# A minibinder against a Providencia tetratricopeptide repeat protein

Target, a tetratricopeptide repeat protein from Providencia (possibly a single domain): MEENDANEALNWALKSAEQGCAKSQFVTGLLYYDINGPEPNWFKAFEWIEKSANNGLPHAQAMLGFMYQHGQAVAQNKIKAKQLYEAAIEQQNEDGYNYLGKMYESGDGIPIDKQKAQLLFAQEKIARVLTIINNNNYPCQQNEISH

Starting binder, 77 residues: MAKKKSKKSKSSSGSLIDFLEDLFEELLSLPPDEYKKLVKDLAKLVIKDKKKKKKKGGNTSDYDEALKQFKKFLKKN

The two are predicted to dock like this:
Amino acid sequence: MEENDANEALNWALKSAEQGCAKSQFVTGLLYYDINGPEPNWFKAFEWIEKSANNGLPHAQAMLGFMYQHGQAVAQNKIKAKQLYEAAIEQQNEDGYNYLGKMYESGDGIPIDKQKAQLLFAQEKIARVLTIINNNNYPCQQNEISH
Amino acid sequence: MAKKKSKKSKSSSGSLIDFLEDLFEELLSLPPDEYKKLVKDLAKLVIKDKKKKKKKGGNTSDYDEALKQFKKFLKKN
Repeated sequence: MEENDANEALNWALKSAEQGCAKSQFVTGLLYYDINGPEPNWFKAFEWIEKSANNGLPHAQAMLGFMYQHGQAVAQNKIKAKQLYEAAIEQQNEDGYNYLGKMYESGDGIPIDKQKAQLLFAQEKIARVLTIINNNNYPCQQNEISH
Repeated sequence: MAKKKSKKSKSSSGSLIDFLEDLFEELLSLPPDEYKKLVKDLAKLVIKDKKKKKKKGGNTSDYDEALKQFKKFLKKN
């Protein structure tokens, strides 16, 4: 049973997040976001992810954009979502490229632009090149995070 | 734990080359002005990171292979 370990992880993340660490704020947000987590709560997730994004963490900016795009714990706002993905992209964040590319591909809150979508998907792959060179691992599109 | 116990490439260059081939195929669906700029910008990033890796005494052969593939792509296309 992982509940005690998950509660301890949340406790540690909260302590560091309260001290202003952007990565810990993001981790804390993810722990509240996870429906199978120790204390699922999308409103707390939004609060911590927003703090992390405001501290400039690109993964948090992309996640906050996703929450605005889908109206998770906040009124849906696809214009804000696009702006947050663009902020993550300024730091070459893979999720920022992917999510914005999908918005252009499907016309979700913005006019369809499949050429722009393809550019963004190519930039996603480009952002992974250095990871591959350094880790000698092929990035898996199966999303090992999909547990 | 590690869910992909597929065989590893005999060298890191093999896995890198496969990834770059997929990337180049996707890039060719873009206009030439766009894919050329992307490859040139990527080359600059790889050169910058190669310098950091070399300063730490690391192996830079994969960086050289990537840069070689970028040059081939730009010359061919």

The site was a helical stretch of the target, roughly Gln115 to Asn134, where nonpolar Leu119, Ile126, Val129, Leu130, Ile132 and Ile133 lay among polar and charged side chains. The binder met it with helices 1 and 2, the loop between them, and Tyr63 of helix 3. Every structure here was computed, and every binding outcome was inferred from those models without measurement.

Each design was made from the template, meaning the best binder up to that point, and compared with it.

## Helix 2: positions 38 and 46

Leu38→Ala lowered predicted affinity. In the template, binder Leu38 lay against target Leu119, Gln123 and Ile126, whereas the alanine design could not be docked reliably. A lone methyl group probably left too much of that space empty.

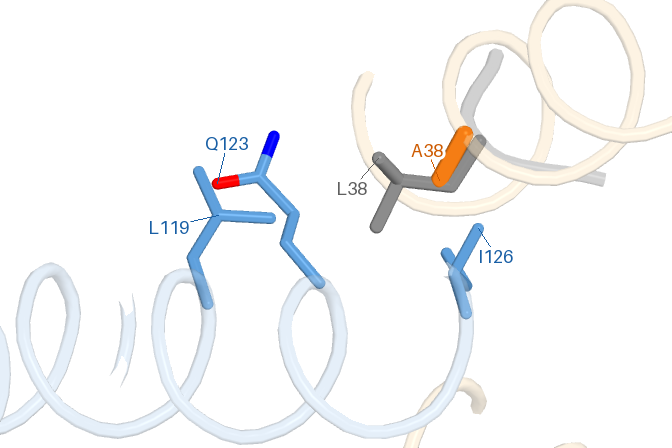
Leu38→Ala beside target Leu119, Gln123 and Ile126, with the old side chain in gray, the new one in orange and target residues in blue. In every panel, a dashed line is a polar contact in that particular model; some don't hold up in repeat predictions, and the text doesn't count them.

With Leu38→Ile, predicted binding was far weaker, and the placement was again uncertain. Isoleucine is as large and nonpolar as leucine but branches next to the backbone, so shape appeared to matter as well as bulk.

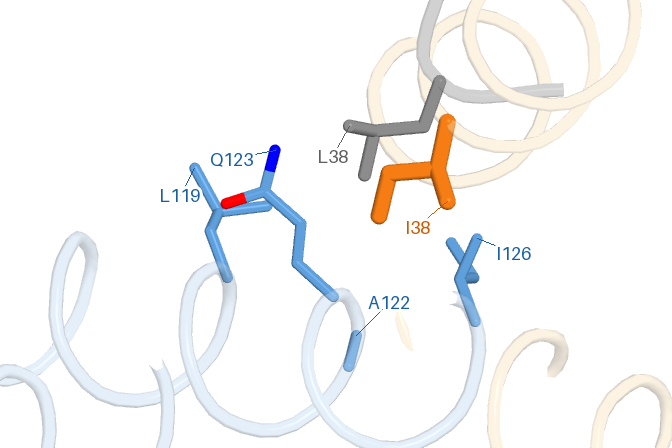
Leu38→Ile with target Leu119, Ala122, Gln123 and Ile126.

Val46→Pro brought a large predicted loss. The binder's valine had only grazed target Val129 and Leu130, yet its replacement left no trustworthy model of the complex. Proline lacks a backbone amide hydrogen and may have distorted helix 2.

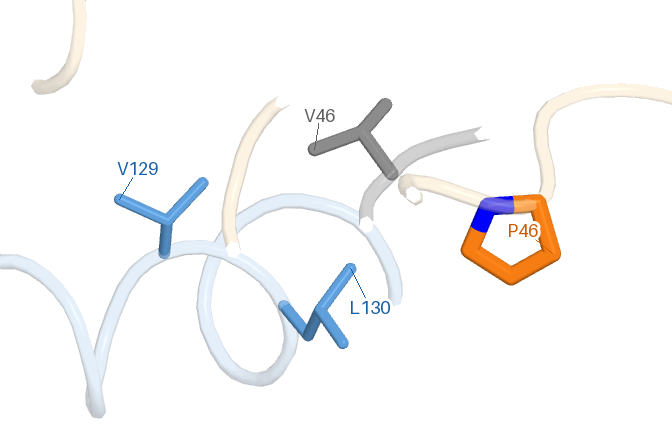
Val46→Pro, laid onto the earlier design's pose, with target Val129 and Leu130.

For Val46→Phe, computed binding went down steeply, and no dependable pose emerged. The valine's light contact with target Val129 and Leu130 did not necessarily mean there was spare room, and a ring may have crowded the interface or the binder's own helices.

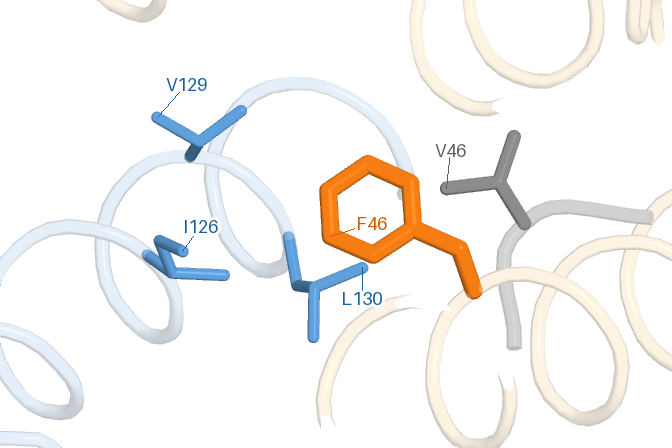
Val46→Phe with target Ile126, Val129 and Leu130.

## The loops and the start of helix 2

Leu30→Tyr was predicted to be harmful. This binder leucine, in the loop after helix 1, had rested on target Gln118 and Leu119. Tyrosine instead hydrogen-bonded to the backbone of Gln118 and touched Ala122, while binder Leu20 reached target Val129. The new contacts apparently did not repay the loss of nonpolar packing on Leu119.

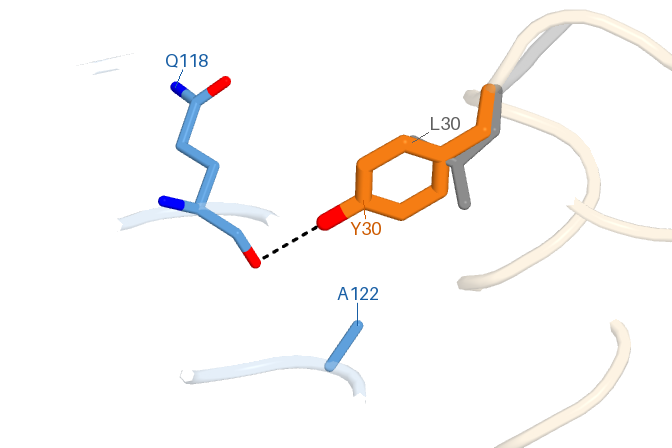
Leu30→Tyr with target Gln118 and Ala122, the old binder laid onto the new pose.

Lys4→Arg left predicted affinity about the same. The change kept a positive charge in the binder's N-terminal loop, where neither side chain had a lasting contact with the target.

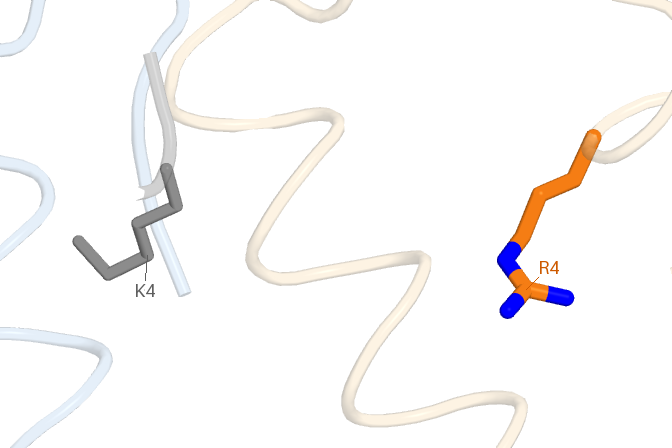
Lys4→Arg, the old binder laid onto the new pose, with no target residue near enough to draw.

Leu38→Tyr made predicted affinity fall sharply. The leucine's fit against target Leu119, Gln123 and Ile126 gave way to an unreliable pose. Smaller, differently branched and aromatic replacements had now all fared worse, which suggested a space closely matched to leucine.

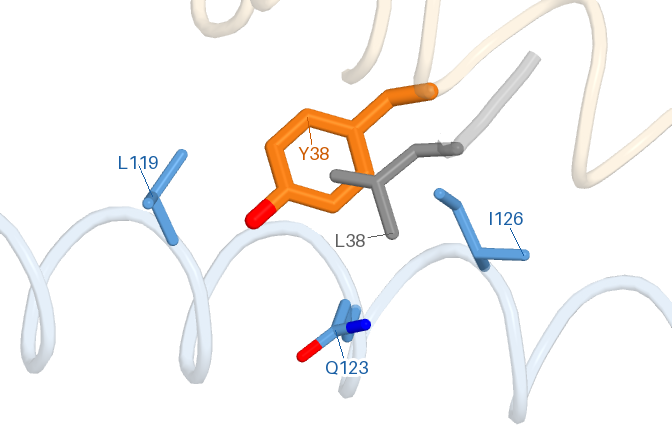
Leu38→Tyr with target Leu119, Gln123 and Ile126.

## Helix 1: positions 12, 19 and 23

Ser12→Asn was predicted to be harmless, with no clear benefit. The binder's serine had brushed target Asn136, and asparagine found no steady partner, so that marginal contact seemed dispensable. The starting binder remained the template.

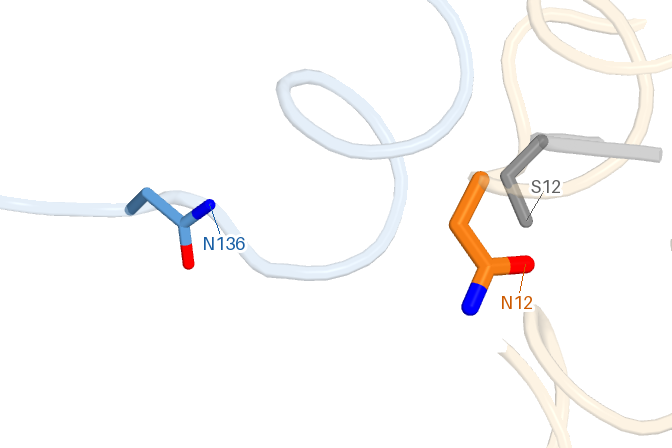
Ser12→Asn near target Asn136.

Phe19→Met gave a predicted gain and became the template. The ring had spanned target Lys125, Arg128, Val129 and Ile132, while methionine kept only Arg128 and Ile132. Nearby, binder Leu20 picked up target Val129, binder Asp22 met Lys125, and binder Leu42 moved from Val129 to Leu130. Binder Glu26 lost its salt bridge to target Lys125, and binder Leu38 lost touch with Leu119. A slimmer, more flexible side chain may have let the helices settle more comfortably.

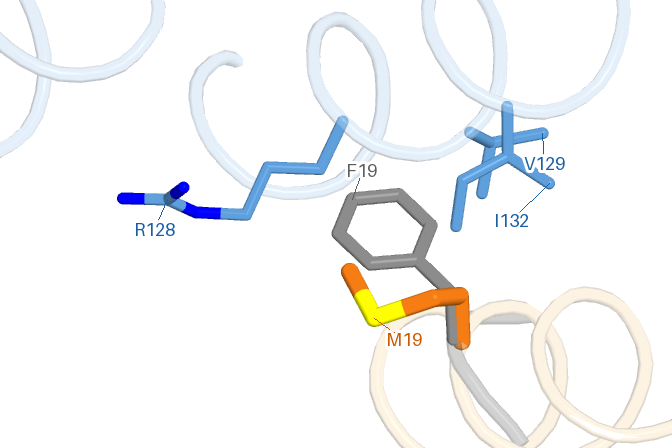
Phe19→Met with target Arg128, Val129 and Ile132, the old binder laid onto the new pose.

Leu23→Asn was predicted to be very harmful. Binder Leu23 had nestled against target Lys125, Ile126 and Val129, and the asparagine design had no convincing placement. Burying a polar amide against this largely hydrocarbon surface would probably cost it hydrogen bonds to water without replacing them.

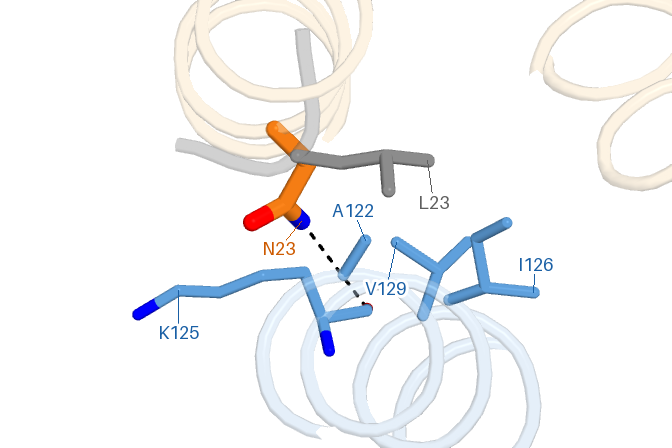
Leu23→Asn with target Ala122, Lys125, Ile126 and Val129.

With Met19→Ala, predicted affinity rose, and the change was carried forward. Methionine had leaned on target Arg128 and Ile132, whereas alanine only skimmed those residues and Val129. Both reductions in size at this position had helped in the models, suggesting that bulk here hindered the fit. Alanine's strong preference for helices may also have contributed.

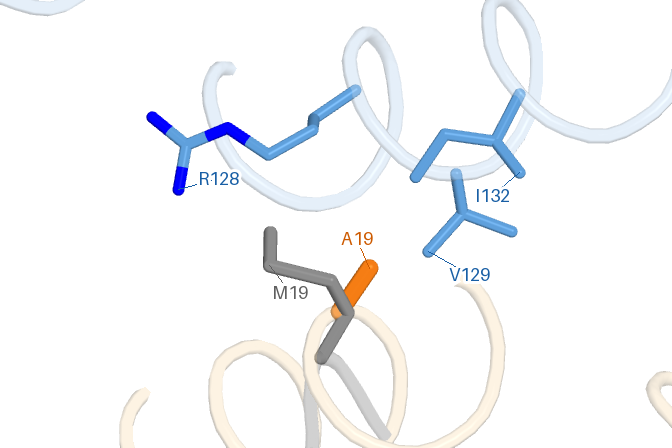
Met19→Ala with target Arg128, Val129 and Ile132.

## Helix 2 and the N-terminal loop

Leu42→Phe weakened predicted binding. The binder's leucine had contacted target Ile126 and Leu130, and the ring added Val129. However, binder Leu23 lost its hold on Val129, and binder Leu45 came away from Leu130. The larger side chain seemed to gain its contact at its neighbors' expense.

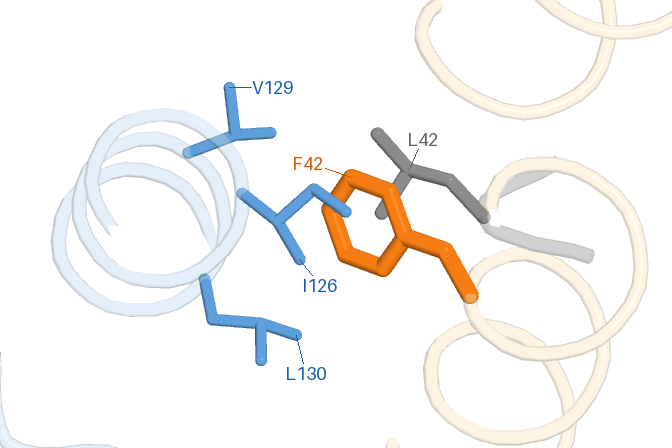
Leu42→Phe with target Ile126, Val129 and Leu130.

After Lys5→Met, computed binding was essentially level, and the template stood. Neither residue engaged the target consistently, which may be why removing a charge from this part of the binder mattered little.

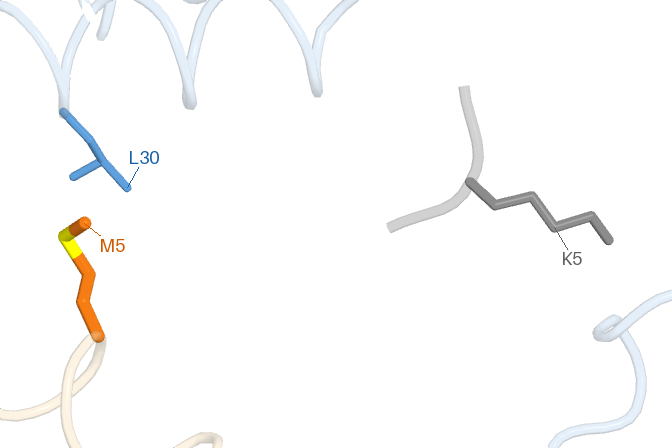
Lys5→Met with the target's Leu30, the old binder laid onto the new pose.

## Helix 1: positions 29, 22 and 23

Ser29→Lys made predicted binding stronger and joined Ala19 in the template. At the end of binder helix 1, serine had hardly reached target Gln118, while lysine lay against it. The longer side chain plausibly supplied extra packing, and lysine also suits a helix better than serine does. No salt bridge to the target appeared.

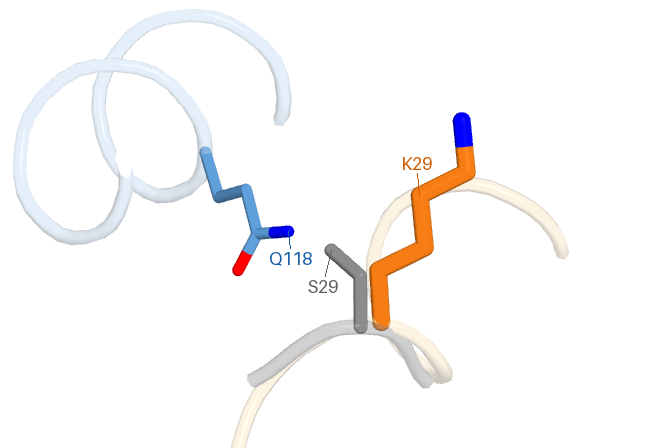
Ser29→Lys beside target Gln118.

Asp22→Tyr produced a predicted loss. Both binder side chains touched target Lys125, so the contacts alone did not explain it. Removing a negative charge beside that lysine was one possible cause.

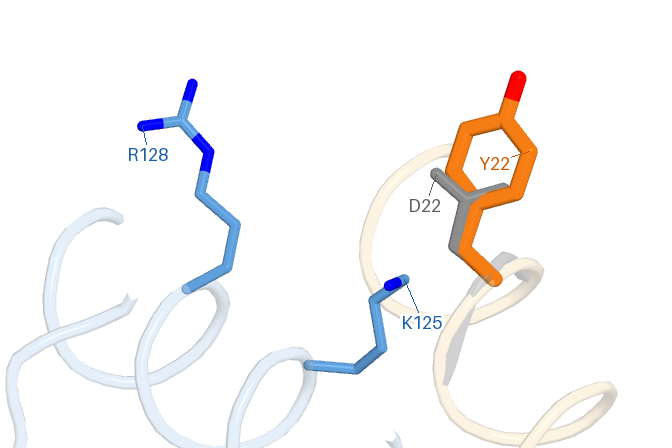
Asp22→Tyr with target Lys125 and Arg128.

Under Leu23→Phe, computed binding dropped heavily. The binder's new ring kept the leucine's contacts with target Lys125 and Ile126 but missed Val129. Taken with the asparagine design, this suggested that the position needed both nonpolar character and a leucine-like shape.

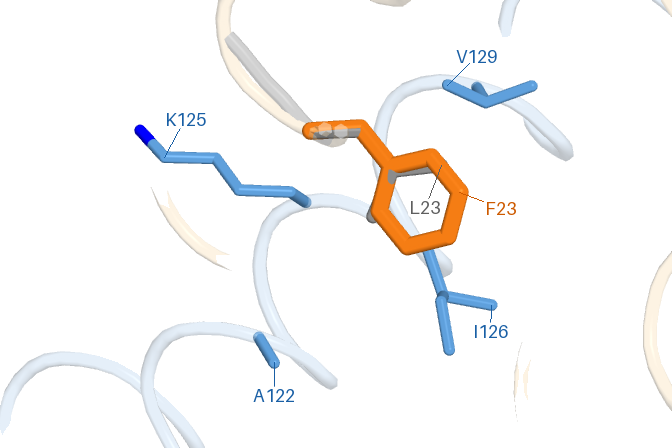
Leu23→Phe with target Ala122, Lys125, Ile126 and Val129.

## The resulting complex

The best design overall carried Phe19→Ala + Ser29→Lys, the first reached by way of methionine. Its predicted binding was far stronger than the starting binder's, and its interface was modelled with confidence.

Final binder: MAKKKSKKSKSSSGSLIDALEDLFEELLKLPPDEYKKLVKDLAKLVIKDKKKKKKKGGNTSDYDEALKQFKKFLKKN

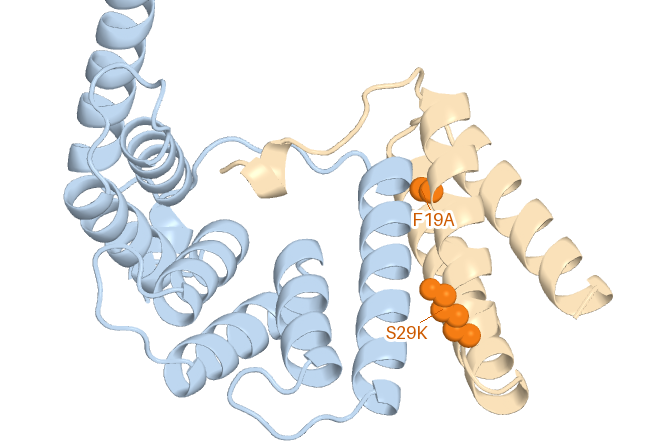
The whole final complex, with the target in pale blue, the binder in pale orange and the side chains that differ from the start as orange spheres.

## What the target favored

The predictions favored a core of aliphatic side chains. Binder Leu23, Leu38 and Leu42 converged on target Ile126, with Leu20 and Leu23 covering Val129, Leu42 and Leu45 covering Leu130, and Val46 meeting Ile133. At one end, binder Leu30 lay on target Gln118 and Leu119. At the other, binder Leu16 covered target Ile132 and Ile133, while binder Asp49 and Tyr63 hydrogen-bonded to Asn134. Positions 16, 20, 45, 49 and 63 were never varied, so their roles rested on the models' contacts alone.

Around the core, the predictions preferred a small residue at binder position 19, lysine over serine at 29 facing target Gln118, and aspartate over tyrosine at 22 beside target Lys125. The changes tried at 4, 5 and 12 made little difference.

The models argued against aromatic rings at binder positions 19, 22, 23, 30, 38, 42 and 46, even where a ring touched more of the target. They also disfavored a polar amide at 23, proline at 46, and alanine or isoleucine in place of Leu38.